Mutational analysis of a minibinder against a head decoration protein

The target was a head decoration protein from Alphaproteobacteria, possibly a single domain of it: MTTLTEGKHAGGFLVWEVLRDYTRETVTIASGAGKLSPGTVLGKITTGGKYTVLTPGASNGSQNAAGILWAAVDATDADAPGVVILRGPTLVNQHEIVWPEGATEAQITAATTALATIGIILR

The starting binder was a helical miniprotein of 71 residues: SELRRGRREGDRLMLEAYGLAKELSGRRAREIGRKRRDFMAGEDSAEEIRILSRLARKLIADLRRQVEAAR

Predicted starting complex, target first:
């Protein structure tokens, strides 16, 4: 059995945050989001306020970047609690951020701007 | 310079946040105090300093709300 301990770790993307009790919250990750790794960019579904993977092109709110997942979550078959960085001042390593499959440069730029607005600055 | 003024303002904001956090808990105050040293360290952009200052002001406002709620 190959050991894969070099995978993503909780908070591995974090460079600096002002105060963990302020910048992080536990939220509900919506059923159907799948298995998500630390550093996954999330969007907030407006109705009900659950979080899911950033979904460019959606119209339910998840098209807008609203946080970054702190630790791995499996929300394949049910809602699951997840710790999310959703406020700043917070600095993150842009090379550790997980973008949705197929995201265009323009979509990543827009999401980066949205993250900066809520206080999450990519470095 | 604008960068130097911005860094001084950022430090002042972090000191204010420190004082508010101290009213909530010693642990929070120590964390902010430790993080203050690195706040805006190495930032070479006046725009990024302005953004971080705005965020620090929001933090201060939120901490004040928490302090009032705890009284």
């Amino acid at each position: 059995m190959t050991t894969l301990t070099e995978g993503k770790h909780a908070g591995g993307f974090l460079v600096w945050e002002v105060l963990r009790d302020y910048t992080r919250e536990t939220v509900t990750i919506a059923s159907g989001a799948g298995k998500l790794s630390p550093g996954t960019v999330l969007g907030k579904i407006t109705t009900g306020g659950k979080y899911t993977v950033l979904t460019p092109g959606a119209s339910n709110g998840s098209q807008n970047a609203a946080g970054i997942l702190w630790a791995a979550v499996d929300a394949t078959d049910a809602d699951a609690p997840g710790v999310v960085i959703l406020r700043g001042p917070t600095l993150v390593n842009q090379h550790e951020i997980v973008w949705p499959e197929g995201a265009t440069e323009a979509q990543i730029t827009a999401a980066t701007t949205a993250l900066a607005t809520i206080g999450i600055i990519l470095r | 310079s604008e960068l130097r003024r911005g860094r001084r303002e950022g430090d002042r904001l972090m000191l204010e946040a420190y004082g508010l956090a101290k009213e909530l808990s010693g642990r929070r105050a120590r964390e902010i105090g430790r993080k203050r040293r690195d706040f805006m360290a190495g930032e070479d952009s006046a725009e990024e300093i302005r953004i971080l200052s705005r965020l620090a002001r929001k933090l201060i406002a939120d901490l004040r709300r928490q302090v009032e709620a705890a009284r």

The site included a target strand and loop running from Trp16 to Leu19, followed by the helical residues Arg20, Asp21 and Tyr22. It extended over target residues Gly88 to Leu91 and Ala116 to Gly119, and on to Ile121 and Arg123. The binder's second helix lay along the stretch from Trp16 to Asp21, its first helix touched Trp16 and Val18, and its third met Val18, Tyr22, Pro89 and Gly119. All structures and outcomes described here were computed, and no measurement of affinity supports them. Each mutant was compared with its parent, the best design up to that point.

Mutation of binder phenylalanine 39 to isoleucine was predicted to be strongly deleterious. From the second helix, the phenyl ring had rested against target Trp16 and Pro89, whereas isoleucine reached only Trp16. The smaller, branched side chain probably covered this nonpolar surface less well.

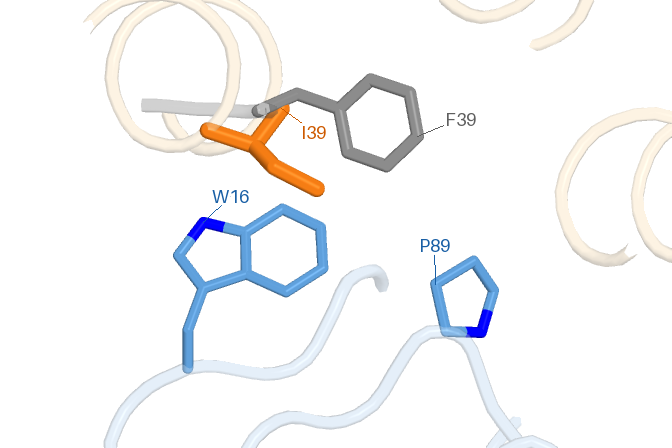
Phenylalanine 39 (gray) to isoleucine (orange), with target Trp16 and Pro89 in blue. Throughout, dashed lines are the polar contacts of just the one model drawn; a bond that most other predictions lack is treated as absent in the text.

Changing lysine 35 to glutamine, in the same helix, made the design much less likely to bind, by the model. The lysine had lain against target Trp16 and Val18, hydrogen bonded through its own backbone to Trp16, and bonded to the backbone of target Glu17. The mutant could not be placed reliably on the target, so which of these interactions it missed most was unclear.

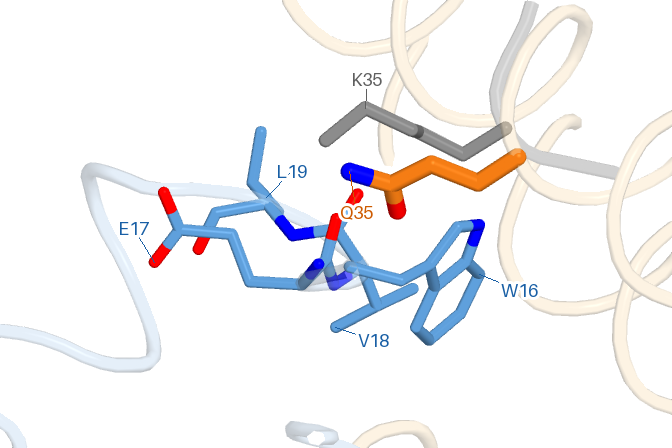
Lysine 35 to glutamine, superimposed on the parent's pose, with target Trp16, Glu17, Val18 and Leu19.

Mutation of glutamate 43 to aspartate, in the loop after the binder's second helix, was predicted to be neutral. The shorter acid gave up a salt bridge with target Arg123, but neighboring binder Asp44 formed one instead, which may have compensated. The mutation was not kept.

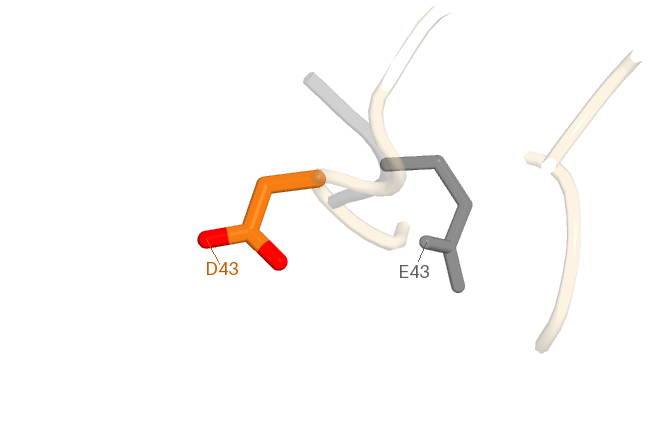
Glutamate 43 to aspartate, with the parent superimposed on the mutant's pose.

When lysine 35 was changed to phenylalanine, computed binding went down sharply. The ring contacted target Trp16, Glu17, Val18 and Pro89, but the hydrogen bonds to the target strand disappeared. Binder Met14 also lost its contacts with target Trp16 and Val18. In this parent, the added nonpolar surface apparently did not repay those losses.

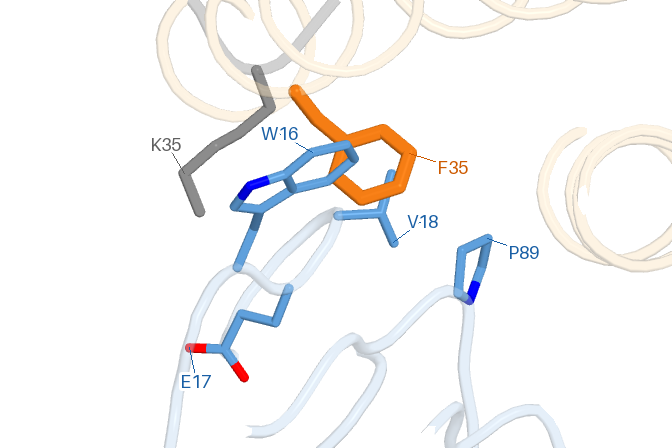
Lysine 35 to phenylalanine, with target Trp16, Glu17, Val18 and Pro89.

Mutation of arginine 28 to lysine, in the second helix, was predicted to destabilize the complex. Both side chains lay against target Leu19 and formed a salt bridge with target Asp21, so the contacts at this position did not explain the difference. Arginine's broad guanidinium group may have met the carboxylate with better geometry.

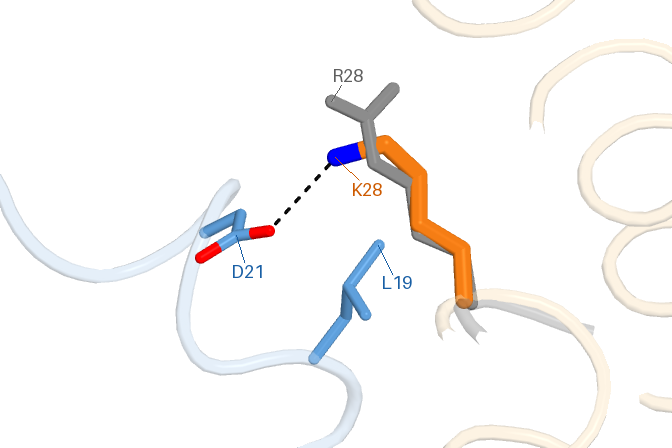
Arginine 28 to lysine, with target Leu19 and Asp21.

Changing aspartate 44 to histidine, in the binder's loop, was predicted to be beneficial. The aspartate had made no consistent contact in the parent, while histidine hydrogen bonded to target Arg123. Binder Glu43 exchanged its salt bridge with that arginine for a backbone hydrogen bond, and binder Glu48 and Ile51 settled against target Leu91 and Ile121, respectively. The benefit may therefore have come from better seating of both the loop and the third helix. This mutant became the parent.

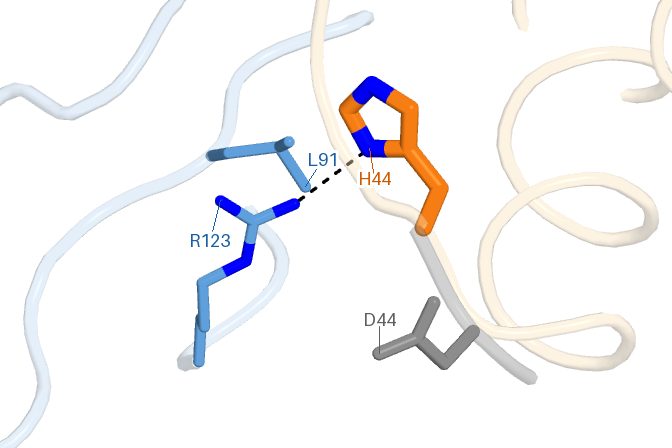
Aspartate 44 to histidine, with the parent superimposed on the mutant's pose, beside target Leu91 and Arg123.

Mutation of arginine 34 to glutamate left computed binding about the same. This second-helix arginine had sat near target Arg20, and reversing its charge removed a possible repulsion. The glutamate found no lasting partner, however, suggesting that the position contributed little with either charge. Arg34 was retained.

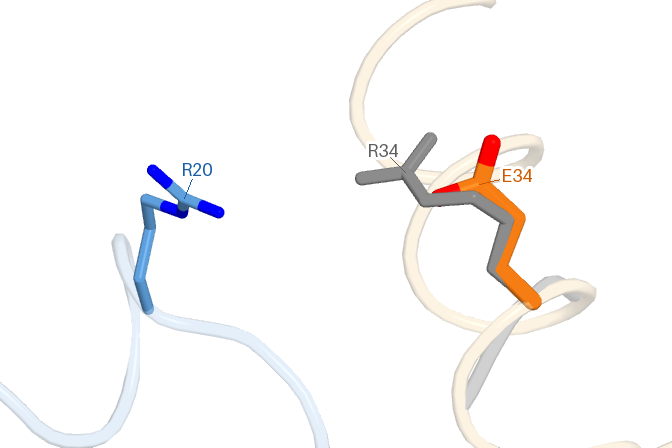
Arginine 34 to glutamate, with target Arg20.

Changing lysine 35 to tyrosine was predicted to be damaging. Tyrosine touched target Glu17, Val18 and Pro89 but made none of the lysine's hydrogen bonds, and neither it nor binder Met14 stayed in contact with target Trp16. Although tyrosine carries a hydroxyl group, its rigid ring seemed unable to place that donor where the flexible lysine had reached.

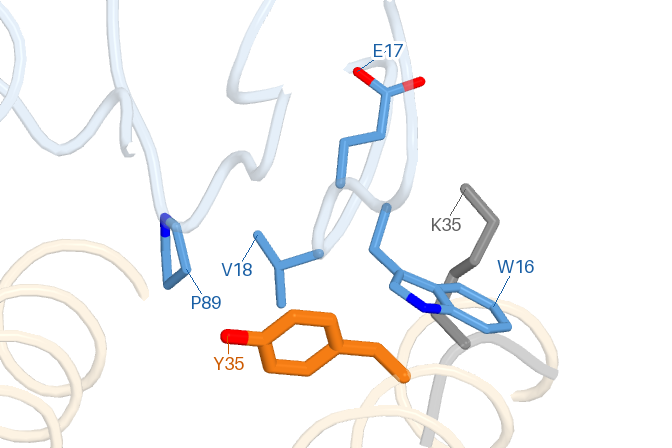
Lysine 35 to tyrosine, with target Trp16, Glu17, Val18 and Pro89.

Mutation of arginine 28 to valine was predicted to destabilize the complex severely. No dependable bound arrangement emerged for this mutant. Valine could not reproduce the salt bridge to target Asp21, and its short, beta-branched side chain may also have been a poor match both for target Leu19 and for the binder's own helix.

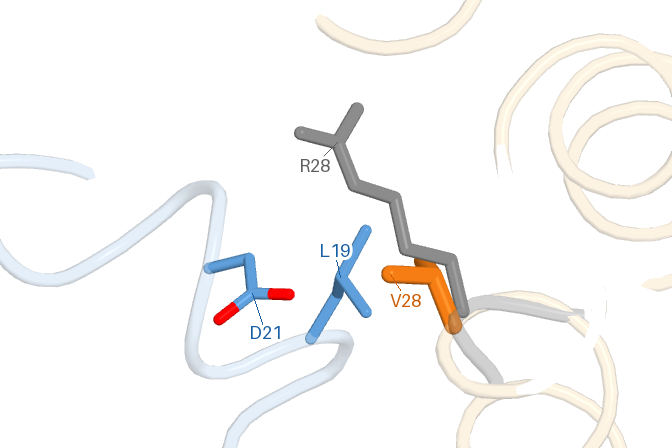
Arginine 28 to valine, superimposed on the parent's pose, with target Leu19 and Asp21.

Lysine 35 to phenylalanine, now made in the His44 parent, was predicted to be deleterious. The ring again spread over target Trp16, Glu17, Val18 and Pro89 at the expense of the strand hydrogen bonds, and binder Met14 again parted from Trp16. This time Met14 kept its contact with target Val18, which might help explain why the penalty was smaller than before.

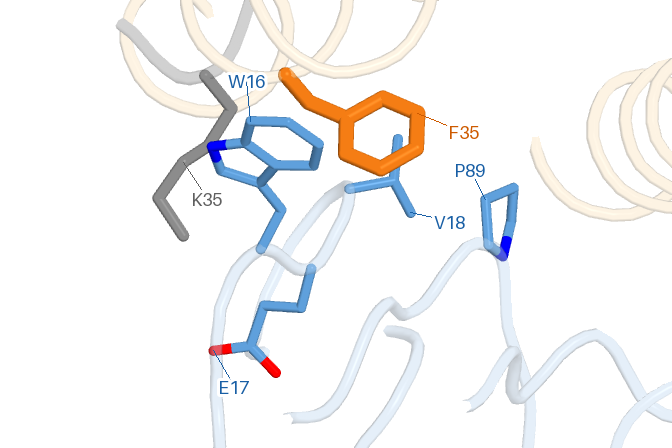
Lysine 35 to phenylalanine, beside target Trp16, Glu17, Val18 and Pro89.

When arginine 28 was changed to glutamate, computed binding went down. Contact with target Leu19 survived, but the salt bridge to target Asp21 gave way to a close approach of negative charges. Since even glutamate fared better than valine had, a long, helix-compatible side chain appeared to matter here in addition to charge.

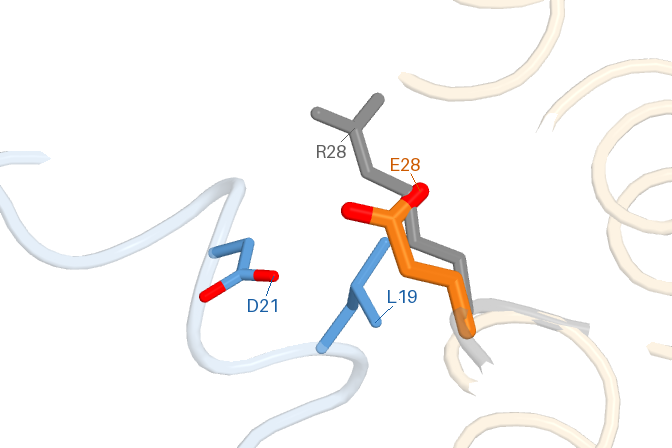
Arginine 28 to glutamate, with target Leu19 and Asp21.

Mutation of glycine 10 to phenylalanine, in the first helix, was predicted to be strongly advantageous. Glycine had made no persistent contact, and the new ring only grazed target Trp16, too little to account for so large an effect. Because glycine favors helices poorly, replacing it may have steadied the helix or filled space within the binder. The mutant, carrying Phe10 and His44, became the parent.

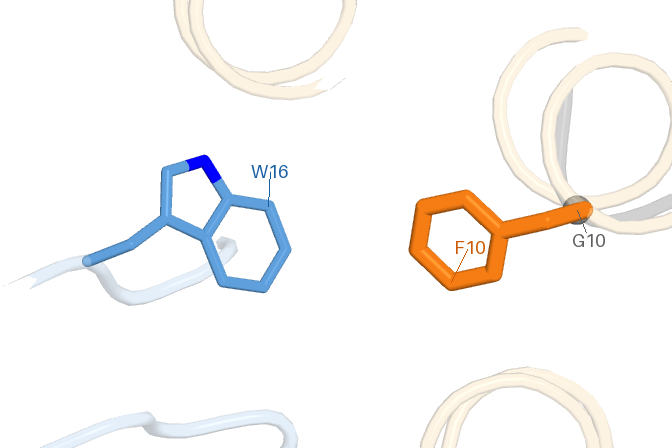
Glycine 10 to phenylalanine, with target Trp16.

Lysine 35 to tyrosine, repeated in this parent, was predicted to be highly damaging. The ring lay against target Trp16, Glu17, Val18 and Pro89, with the lysine's hydrogen bonds once more absent. Binder Met14 and Phe39 both lost contact with Trp16, although binder Asp38 gained it. The bulky residue seemed to disturb the nonpolar packing around the target tryptophan.

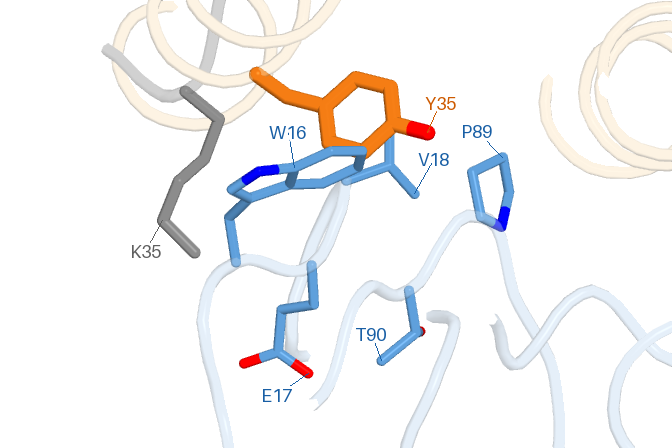
Lysine 35 to tyrosine, with target Trp16, Glu17, Val18, Pro89 and Thr90.

Changing leucine 55 to histidine, in the third helix, was predicted to stabilize the complex. Leucine had simply rested on target Pro89, Gly119 and Ile121. Histidine contacted target Pro89, Ile118 and Gly119 and added hydrogen bonds to the backbone of Thr117 and Gly119, probably satisfying polar groups that leucine could not. Elsewhere, binder Phe10 closed onto target Trp16 and binder Leu52 met target Ile121, while binder Asp62 lost its hydrogen bond to target Tyr22. His55 was carried forward into the new parent.

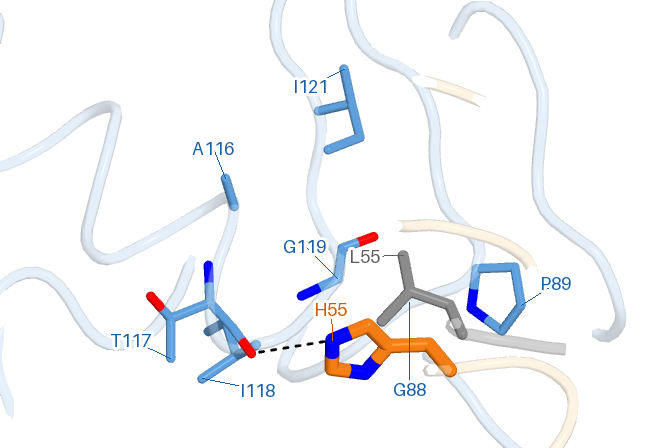
Leucine 55 to histidine, with target Pro89, Thr117, Ile118, Gly119 and Ile121.

Mutation of isoleucine 32 to phenylalanine, in the second helix, made the design less likely to bind, by the model. Isoleucine had touched target Leu19, and the ring reached Val18 as well, but binder Arg28 no longer lay against target Asp21. The larger side chain may have crowded a region that already fitted closely.

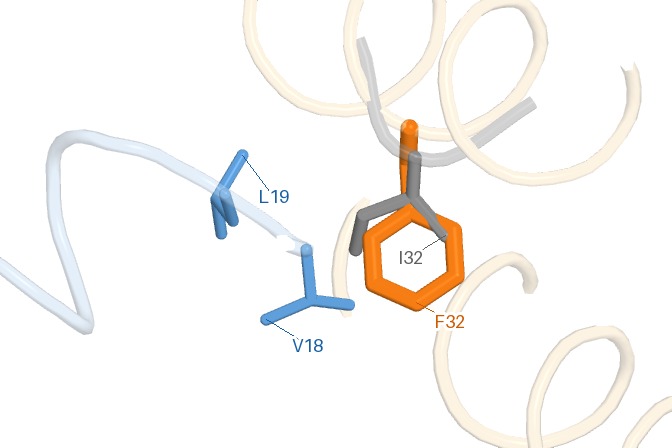
Isoleucine 32 to phenylalanine, with target Val18 and Leu19.

Lysine 35 to phenylalanine, made in the parent carrying Phe10, His44 and His55, was predicted to be tolerated, with little change either way. The strand hydrogen bonds were lost as before, and binder Phe10 and Met14 drew away from target Trp16. The ring, however, now reached target Leu91 in addition to Trp16, Glu17, Val18 and Pro89, and this wider coverage may have balanced the losses. The cost of the mutation thus depended on its parent. Lys35 was retained.

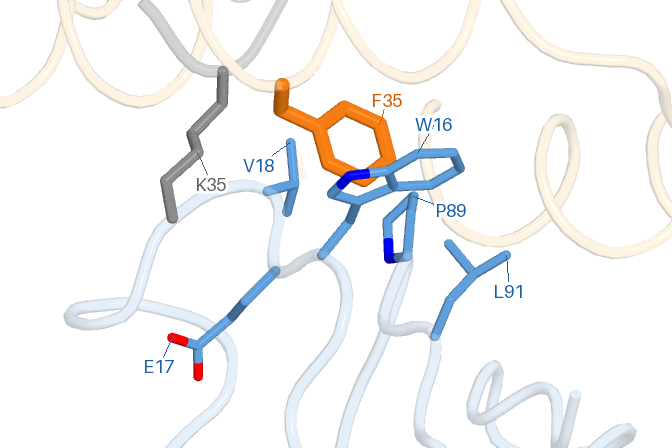
Lysine 35 to phenylalanine, with target Trp16, Glu17, Val18, Pro89 and Leu91.

Changing histidine 55 to asparagine was predicted to be neutral. Asparagine stayed against target Pro89 and Gly119 and kept the hydrogen bond to the Gly119 backbone, while giving up the interactions with target Thr117 and Ile118. This suggested that a polar group able to reach Gly119 was the useful feature shared by both residues. The parent was unchanged.

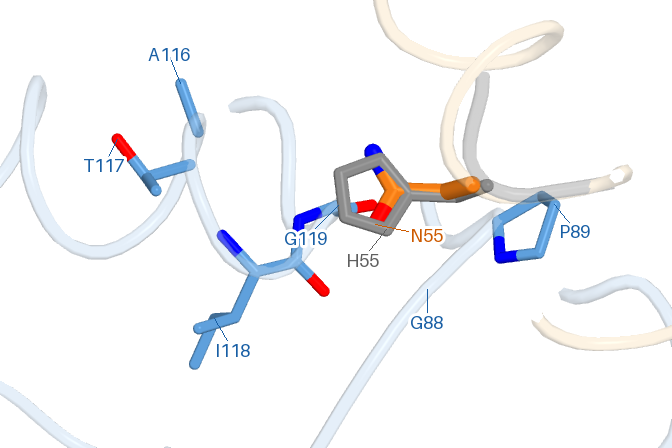
Histidine 55 to asparagine, with target Pro89, Thr117, Ile118 and Gly119.

The best design of the series combined glycine 10 to phenylalanine, aspartate 44 to histidine and leucine 55 to histidine. Its interface was modeled with confidence, and its computed binding was far better than that of the starting binder. Its sequence was: SELRRGRREFDRLMLEAYGLAKELSGRRAREIGRKRRDFMAGEHSAEEIRILSRHARKLIADLRRQVEAAR

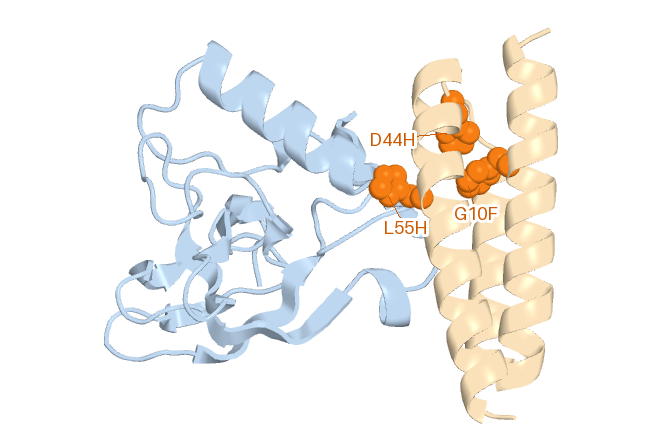
The final complex, with the target in pale blue, the binder in pale orange and the side chains that differ from the start as orange spheres.

Taken together, the predictions favored a binder that surrounded target Trp16 and Val18 with nonpolar side chains while hydrogen bonding to the adjacent strand. Binder Phe10, Met14 and Phe39 supplied the packing, with phenylalanine much preferred to glycine at position 10 and to isoleucine at position 39. Binder Lys35 supplied both packing and hydrogen bonds, and no replacement improved on it. Glutamine was strongly disfavored there, and aromatic residues were disfavored except for phenylalanine in the best design, where it merely matched lysine.

Near target Leu19 and Asp21, the predictions favored the long, positive arginine at binder position 28 over lysine, glutamate and especially valine, and isoleucine over the bulkier phenylalanine at position 32. Across the site, they favored hydrogen-bonding side chains: histidine at binder position 44 for target Arg123, and histidine or asparagine at position 55 for the backbone of target Gly119. Reversing the charge at binder position 34 or shortening the acid at position 43 made little difference. The changes to avoid, by the model, were those that shortened the side chains at binder positions 28, 35 and 39, or that added bulk to the second helix at the expense of existing interactions.